The target is a metallo-beta-lactamase domain-containing protein: MEDFKLEMLGFGSAFNSVEYGNTSGYFESDDSIYIIDCGSTVFNEILRRKLDLSKTINLIITHTHTDHIGSVGTFVEYSYFALGNKLDIFCAKEIESSLITILLASGVTNEMFNIHSHHNNTLDIDEIINITFYEVNHVDTLKAFAVVLEETENDRQLIYSGDINNYDVLKEMFISMIYKNVSSIYLDFSLNNSPVHENSLENLEQIVELFENSNIYLMHLDNTIEEYEWNLRKHYSDKKVKVAK

The starting design is a minibinder of 94 residues: SAFLRAQTARLQKIIAVLQQELSDTFKRLSRTRARARARGGGDPEADAKDAADDAMDKAIIKALVFEIKSLYAVIRAYREQIAKEEGTTPEPMN

Structure prediction before any mutation:
Amino acid sequence: MEDFKLEMLGFGSAFNSVEYGNTSGYFESDDSIYIIDCGSTVFNEILRRKLDLSKTINLIITHTHTDHIGSVGTFVEYSYFALGNKLDIFCAKEIESSLITILLASGVTNEMFNIHSHHNNTLDIDEIINITFYEVNHVDTLKAFAVVLEETENDRQLIYSGDINNYDVLKEMFISMIYKNVSSIYLDFSLNNSPVHENSLENLEQIVELFENSNIYLMHLDNTIEEYEWNLRKHYSDKKVKVAK
Amino acid sequence: SAFLRAQTARLQKIIAVLQQELSDTFKRLSRTRARARARGGGDPEADAKDAADDAMDKAIIKALVFEIKSLYAVIRAYREQIAKEEGTTPEPMN
């Protein structure tokens, strides 16, 4: 059985997106596509890769920074006017109002999309995938969320951190999930000179120790793939830590 | 099935305690590593103590993870047995 993992539509940080794109990934079933985030480069990449937009599209949004929602409006308009469909958008309850406001301000109308949220931040998309949003620490000016995808038939989990500046909340979430079959963990991981750089490597090691059977993919890159691979090779040569690409 | 449900509830309480211990152990390990990093070496006695504390907490983490997973496996087996006895589907894990 193949691992439960994403195909990446982009894996760069906000200001490292020219070559690498805005961070986003998707999972595809027979009848549906599940896309996490849709920054400014993402919709063009969806078209460039010729994803099958005749399937049911489920767009999942972690937070409203522009490198995560910058082409949502274009995707909504394309779906509505070119395909005759209302795009289904899933988000945490806490960001629904902000996301709607952004779309309406850009000229999208309420009839063009469906938005889905729930008080407990747990949603059944369909019979195949459930979503849970977990609040994480990113910035003081907006709320941001990690996403857990549960593939119900095979009882498999995929964790997508979104943007984070503090791993302590992720550790508590991970501890609550250690009994689950977590196939893949996608982590925002910074290499630039900062206090987080050294703590990020230590925290990554602790996550590896907790989830020895999971694949860990580093995303939202703020440096070259080669620099990430060099750091992983030096510290993690026999571990399942990779660049999300 | 009343007995198995009571045992499931008891195991869930034990798991909650073990999850808290796991969280506390991670926090302690992080403090040990931060202290060692701030000192930067050059004190063999303090370095040896920090290394011993680190190794102990890593062993505790491994043991707690193993025990928690083992208890969840028992709960899963109990829920399957209850479902068989009652002609239902097993209650989902949280």

The target site combines a hydrophobic patch (Ile175, Ile178, Tyr179 and Leu210) with polar residues, many of them acidic. The binder meets it with helix 1, helix 2 and a C-terminal loop. All mutations are in the binder, and residues numbered above 94 belong to the target. Every structure and change in binding described here is computed, not measured.

## Candidate 1: positions 19, 58 and 72

This candidate combines Gln19→Glu in helix 1 with Lys58→Leu and Tyr72→Met in helix 2. Gln19 rests against target Ile175, Lys58 grazes Glu209, and Tyr72 lies against Tyr179. Predicted affinity falls sharply, and the starting design remains the running best. No reliable bound structure emerges. Added negative charge near an acidic surface and the loss of an aromatic contact are both plausible causes.

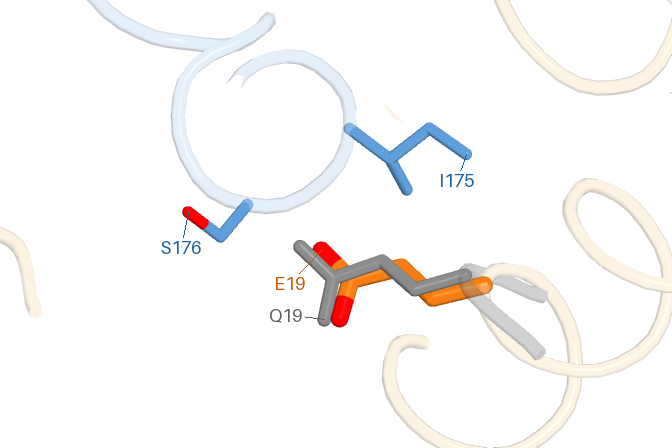
Gln19→Glu laid onto the earlier pose near target Ile175 and Ser176, with the old side chain gray, the new one orange and target residues blue. In every panel, a dashed line is a polar contact in that particular model; the text counts only contacts that most of the models share.

## Candidate 2: position 68

Ile68→Glu replaces a helix 2 residue that touches target Ile178. Predicted binding is down against the running best. The new contacts are uncertain, but a carboxylate would probably give up favorable hydration to sit beside isoleucine.

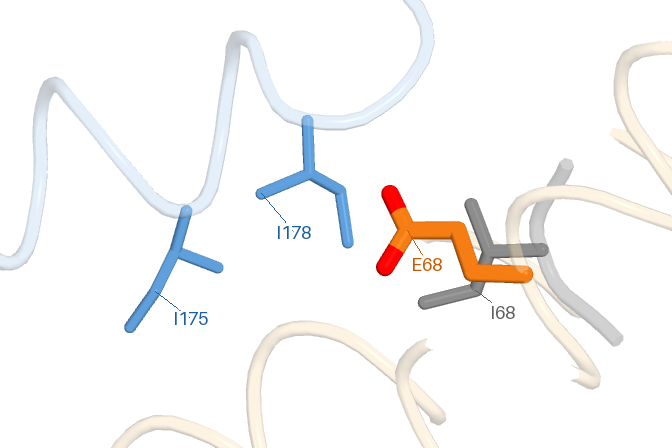
Ile68→Glu with target Ile175 and Ile178.

## Candidate 3: position 68

Ile68→Asp places a shorter acidic side chain at the same contact with target Ile178. Carrying it, the binder is expected to attach less firmly. Its placement is again unclear, but both acids lose ground, which suggests that polarity matters here more than length. Ile68 stays.

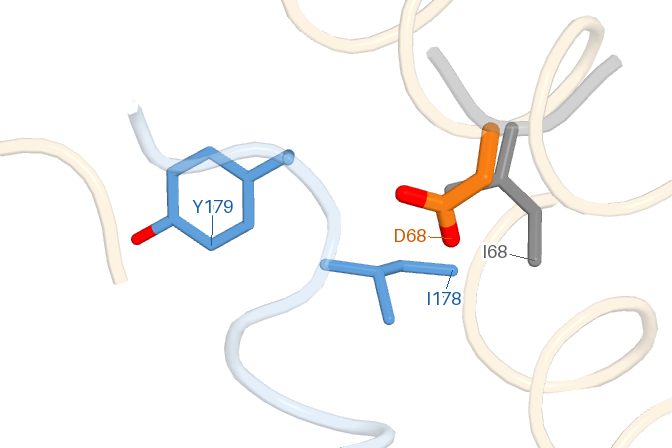
Ile68→Asp with target Ile178 and Tyr179.

## Candidate 4: positions 23, 30 and 33

Ser23→Leu, Ser30→Gln and Arg33→Ser all lie in helix 1. The serines hydrogen-bond to target Glu172 and Lys171, respectively, and Arg33 leans on Glu202. Modelled association is about on par with the running best, which is retained.

Leu23 contacts target Glu172 and Ile175, Gln30 hydrogen-bonds to Asp168 and Asn203, and binder Lys69 reaches Ile178. Ser33 has no lasting partner, so gains and losses may cancel.

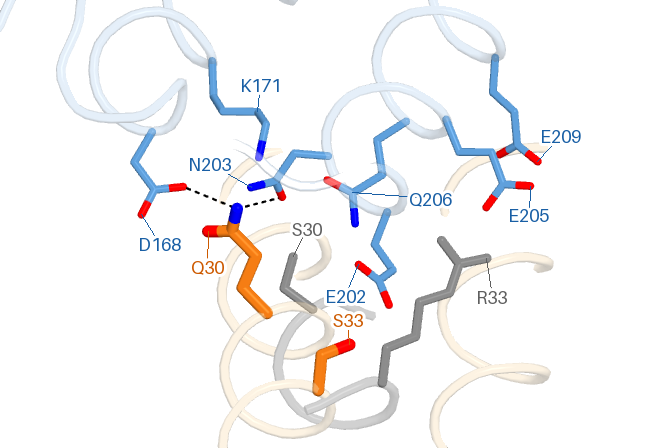
Ser30→Gln and Arg33→Ser with target residues including Asp168, Lys171, Glu202 and Asn203.

## Candidate 5: position 33

Arg33→Lys changes the side chain resting on target Glu202. This binder is predicted to bind about as strongly as the running best and is not adopted. Lysine keeps the charge and the contact, which probably suffices, although binder Ser30 loses its hydrogen bond to Lys171.

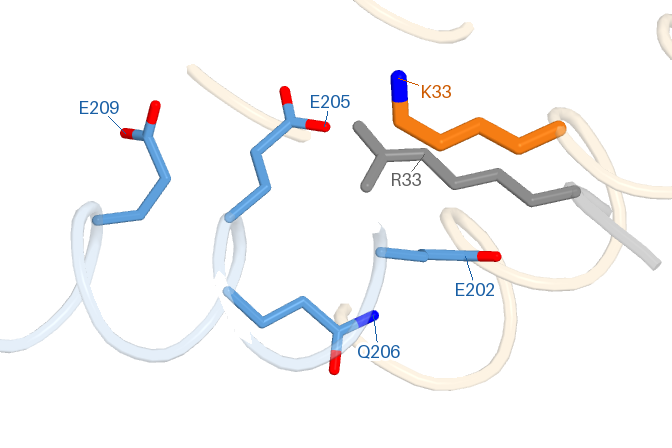
Arg33→Lys with target Glu202, Glu205, Gln206 and Glu209.

## Candidate 6: positions 23, 58 and 72

Ser23→Ala, Lys58→His and Tyr72→Met alter residues that respectively hydrogen-bond to target Glu172, brush Glu209 and lie against Tyr179. So mutated, the binder is expected to bind less strongly. No dependable complex is available to explain why. Tyr72→Met, shared with candidate 1, is a suspect, but neither candidate isolates it.

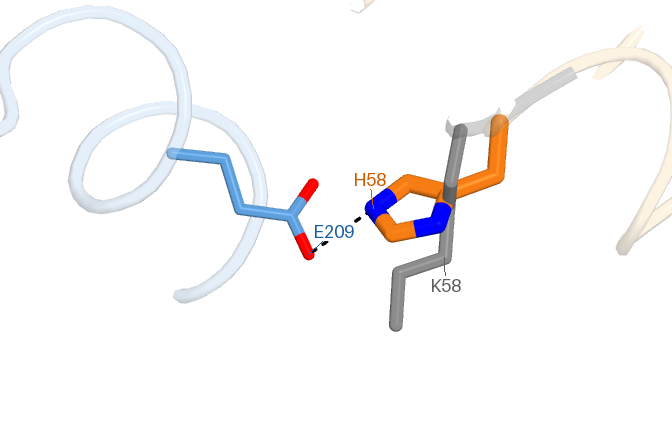
Lys58→His with target Glu209.

## Candidate 7: position 37

Arg37→Lys changes a helix 1 residue that hydrogen-bonds to target Asn199 and forms a salt bridge with Glu202. Predicted affinity is essentially flat, and the starting design stands. Lys37 makes no stable contact, and binder Ser30 lets go of Lys171. These polar interactions seem to add little, perhaps because water competes for them.

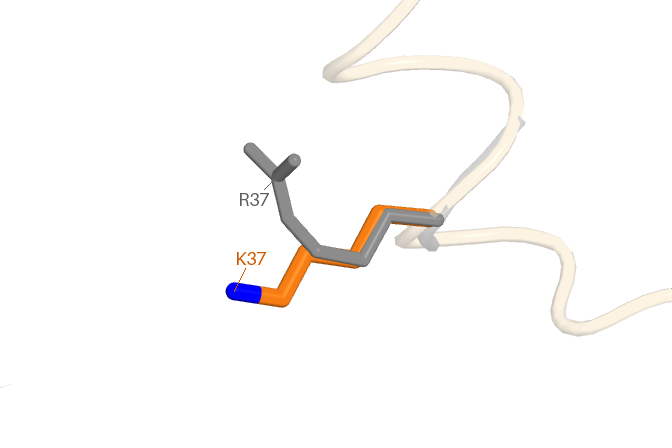
Arg37→Lys, with the old binder laid onto the new pose and no target residue near enough to draw.

## Candidate 8: positions 33, 37 and 68

Arg33→Asn, Arg37→Tyr and Ile68→Tyr replace the arginines at target Glu202 and the isoleucine at Ile178. Computed binding is lower than for the running best, and the bound arrangement is unresolved. Lost positive charge or crowding at position 68 could each contribute.

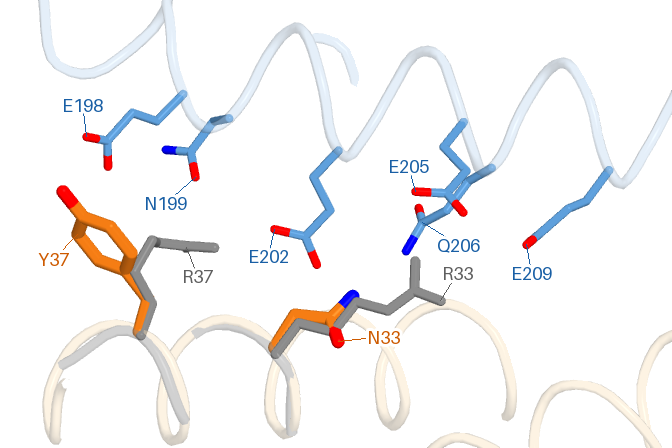
Arg37→Tyr and Arg33→Asn laid onto the earlier pose, near target residues including Asn199, Glu202 and Glu205.

## Candidate 9: position 19

Gln19→Met puts a nonpolar side chain where glutamine meets target Ile175. With methionine, the binder is predicted to hold less firmly. There are no trustworthy contacts to explain this, but a hydrophobic neighbor apparently does not guarantee that a hydrophobic replacement helps.

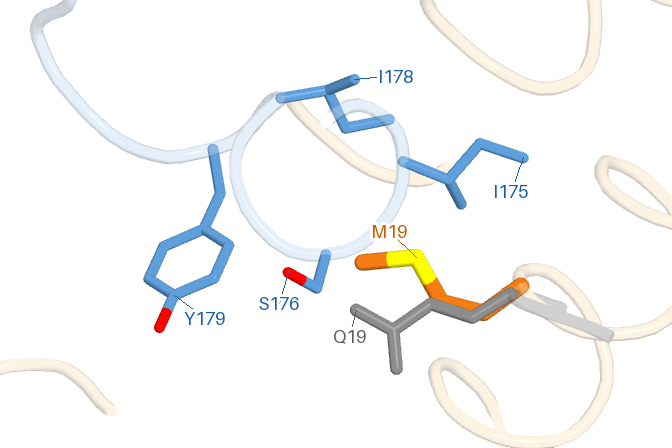
Gln19→Met with target Ile175, Ser176, Ile178 and Tyr179.

## Candidate 10: positions 29, 37 and 65

Leu29→Gln and Arg37→Asn in helix 1 accompany Val65→Ile in helix 2. Leu29 only skims target Glu202 and Gln206, Arg37 engages Asn199 and Glu202, and Val65 just reaches Ile178 and Leu210. Predicted association is strongly favored over the starting design, and this candidate becomes the running best.

Gln29 hydrogen-bonds to target Gln206, and the larger Ile65 settles against Glu209 and Leu210. Asn37 has no steady partner, and binder Ser30 loses its bond to Lys171. The new hydrogen bond and fuller packing plausibly outweigh these losses, though no single mutation can be credited.

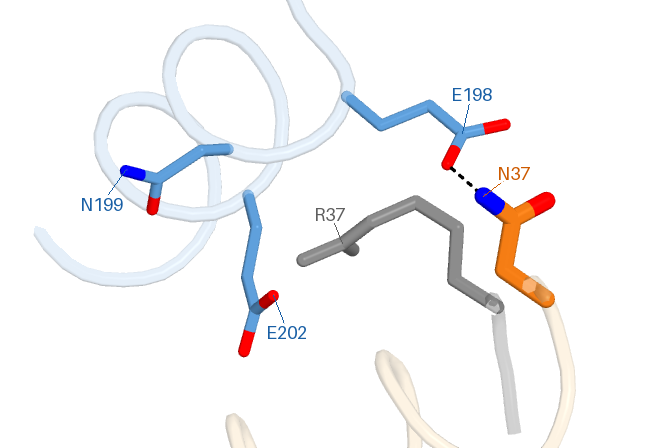
Arg37→Asn with target Glu198, Asn199 and Glu202.

## Candidate 11: position 19

Gln19→Lys is made in the new running best, where Gln19 touches target Ile175 and hydrogen-bonds to its backbone. This binder is predicted to bind more strongly, and Lys19 is carried forward.

Lysine keeps the packing without the hydrogen bond. Elsewhere, binder Lys69 bonds to the backbone of Leu210 and Tyr72 reaches Ile178, while Asn94 loses its backbone bond to Tyr179. A hydrocarbon stem with a positive tip may suit Ile175 and the acidic site better than methionine or glutamate, although those were tried in the starting design.

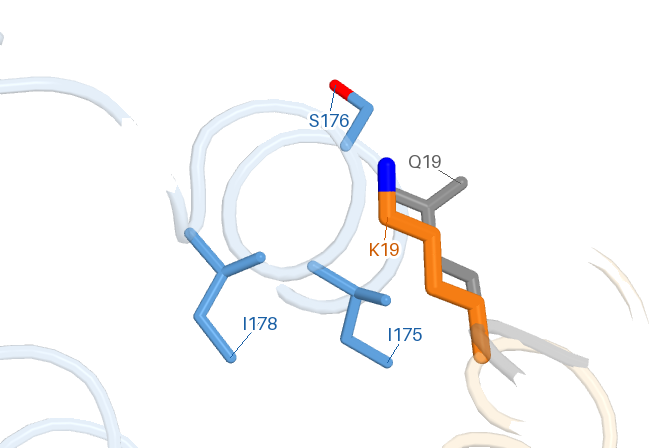
Gln19→Lys with target Ile175, Ser176 and Ile178.

## Candidate 12: position 30

Ser30→Asp replaces a serine now in only glancing contact with target Lys171, Asn203 and Gln206. With this mutation, the binder is expected to bind more strongly, and it becomes the running best. Asp30 forms a salt bridge with Lys171 and a hydrogen bond to Gln206, which probably outweigh repulsion from nearby target Asp168.

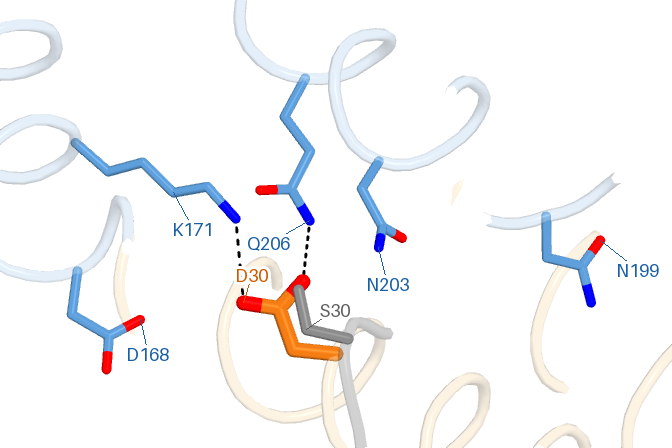
Ser30→Asp with target residues including Asp168, Lys171 and Gln206.

## Candidate 13: positions 58, 62 and 72

Lys58→Arg, Lys62→Pro and Tyr72→Arg fall along helix 2. Lys58 now forms a salt bridge with target Glu205, Lys62 rests on Glu209, and Tyr72 covers Ile178 and Tyr179. Predicted affinity drops far below the running best, with no convincing bound structure. Proline may disrupt the helix and arginine may replace the aromatic ring poorly, but the effects cannot be separated.

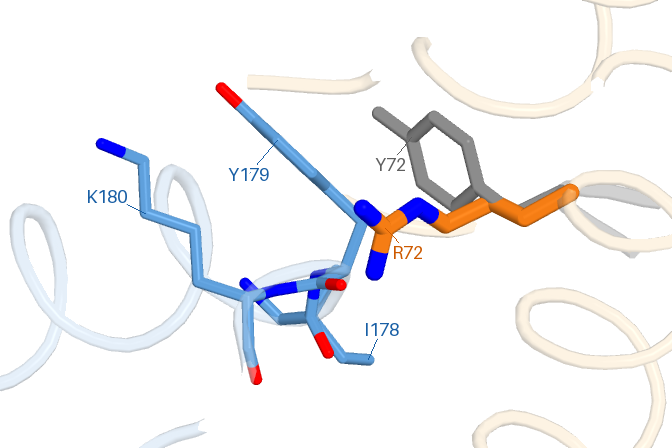
Tyr72→Arg laid onto the earlier pose, with target Ile178, Tyr179 and Lys180.

## Candidate 14: position 26

Phe26→Ala shortens a helix 1 residue that contacts target Ile175, Gln206 and Leu210 and makes a backbone hydrogen bond to Gln206. Modelled binding is much weaker than for the running best. The binder cannot be placed reliably, probably because a methyl group cannot span the hydrophobic surface that the ring covers.

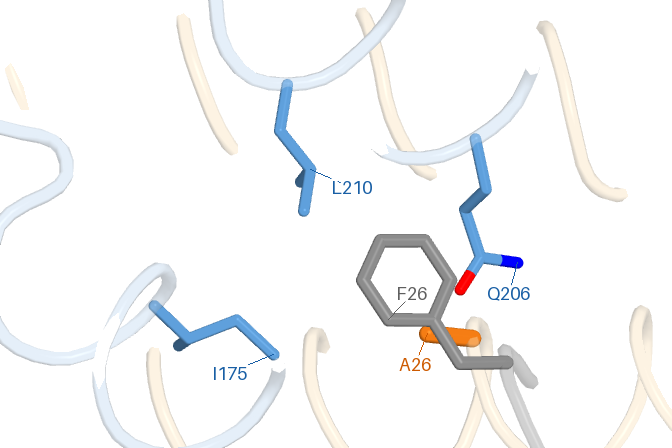
Phe26→Ala with target Ile175, Gln206 and Leu210.

## Candidate 15: position 33

Arg33→Gln replaces an arginine that now lies along target Glu202, hydrogen-bonds to its backbone and forms a salt bridge with Glu205. Carrying glutamine, the binder is expected to attach less firmly, so Arg33 stays.

The shorter, neutral Gln33 scarcely reaches Asn199 and Glu202. Serine may be tolerated in candidate 4 because arginine does less in the starting design, or because the accompanying mutations compensate.

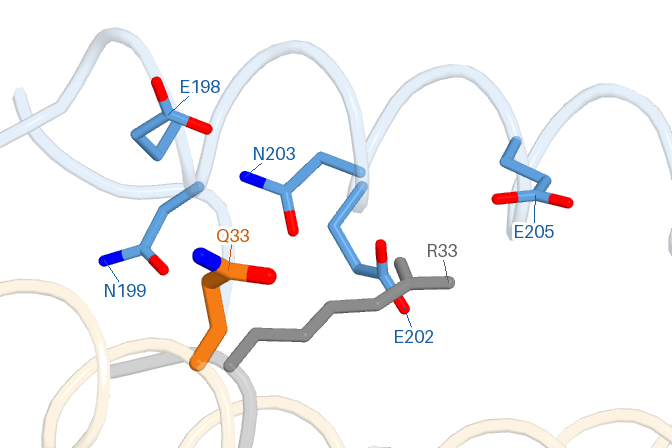
Arg33→Gln with target residues including Asn199, Glu202 and Glu205.

## Candidate 16: position 72

Tyr72→Ala changes the residue lying against target Ile178 and Tyr179. Predicted association is strongly disfavored relative to the running best. Ala72 still touches Tyr179 but misses Ile178. Binder Phe26 loses its backbone bond to Gln206, while Asn94 regains its own to Tyr179. The ring's broad surface appears important, consistent with the earlier candidates that replace it.

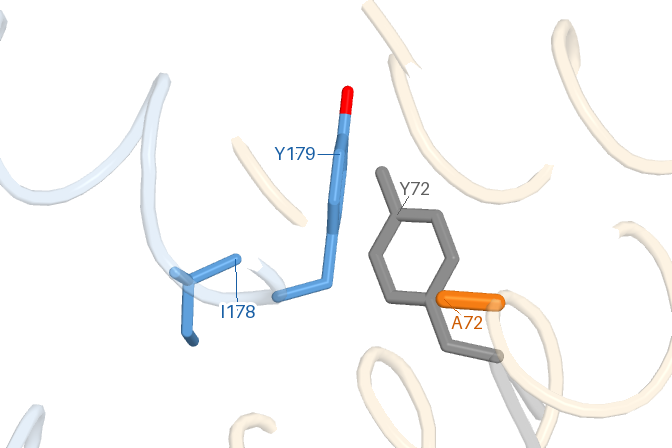
Tyr72→Ala with target Ile178 and Tyr179.

## Candidate 17: positions 22, 29 and 30

Leu22→Ile, Gln29→Lys and Asp30→Asn lie in helix 1. Leu22 contacts target Ile175, Gln29 and Asp30 hydrogen-bond to Gln206, and Asp30 pairs with Lys171. So mutated, the binder is predicted to bind far less strongly.

Ile22 still meets Ile175, but Lys29 finds no stable partner and Asn30 merely brushes Gln206. Binder Ser23 and Phe26 lose their hydrogen bonds, Lys58 gains contact with Glu209, and Lys62 leaves Glu209 for a salt bridge with Glu212. Disruption of the polar network around Gln206 is a likely cause, though no mutation is isolated.

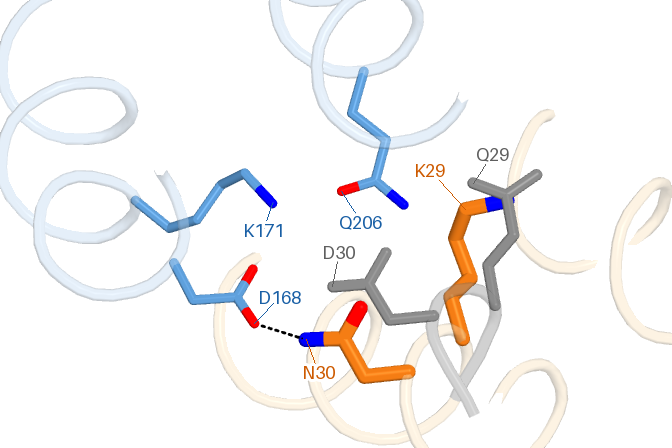
Asp30→Asn and Gln29→Lys with target Asp168, Lys171 and Gln206.

## What the target favors

The best design overall is candidate 12, which carries Gln19→Lys, Leu29→Gln, Ser30→Asp, Arg37→Asn and Val65→Ile. It is predicted to bind far better than the starting design, and its interface is modelled with confidence.

Its sequence is: SAFLRAQTARLQKIIAVLKQELSDTFKRQDRTRARANARGGGDPEADAKDAADDAMDKAIIKALIFEIKSLYAVIRAYREQIAKEEGTTPEPMN

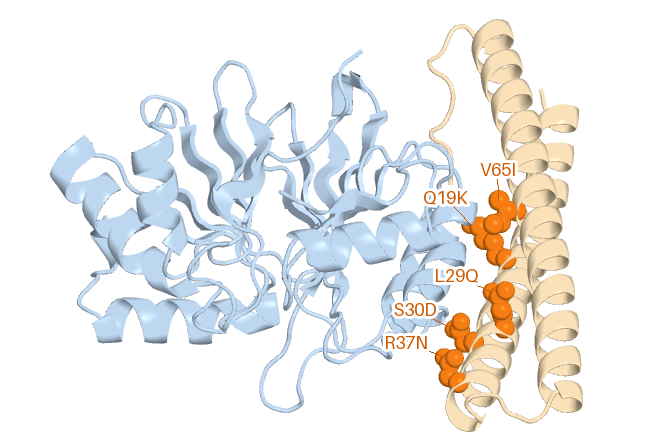
The final complex, with the target pale blue, the binder pale orange and side chains that differ from the start as orange spheres.

The predictions favor a binder that covers the target's hydrophobic patch with large side chains. Aromatic Phe26 and Tyr72 have the clearest support, followed by nonpolar Ile68. Leu22 and Ile65 extend this packing, although neither position is tested alone.

Around the patch, the predictions favor polar residues matched to their neighbors: lysine at 19 along target Ile175, aspartate at 30 beside Lys171 and Gln206, and a long, positive side chain at 33 near Glu202 and Glu205. Gln29 also hydrogen-bonds to Gln206, while position 37 appears to need no direct contact.

The changes to avoid, by these predictions, are alanine at 26 or 72, an acid at 68, methionine at 19 and glutamine at 33. The combined mutations also argue, less directly, against proline within helix 2 and against disturbing the hydrogen bonds to target Gln206.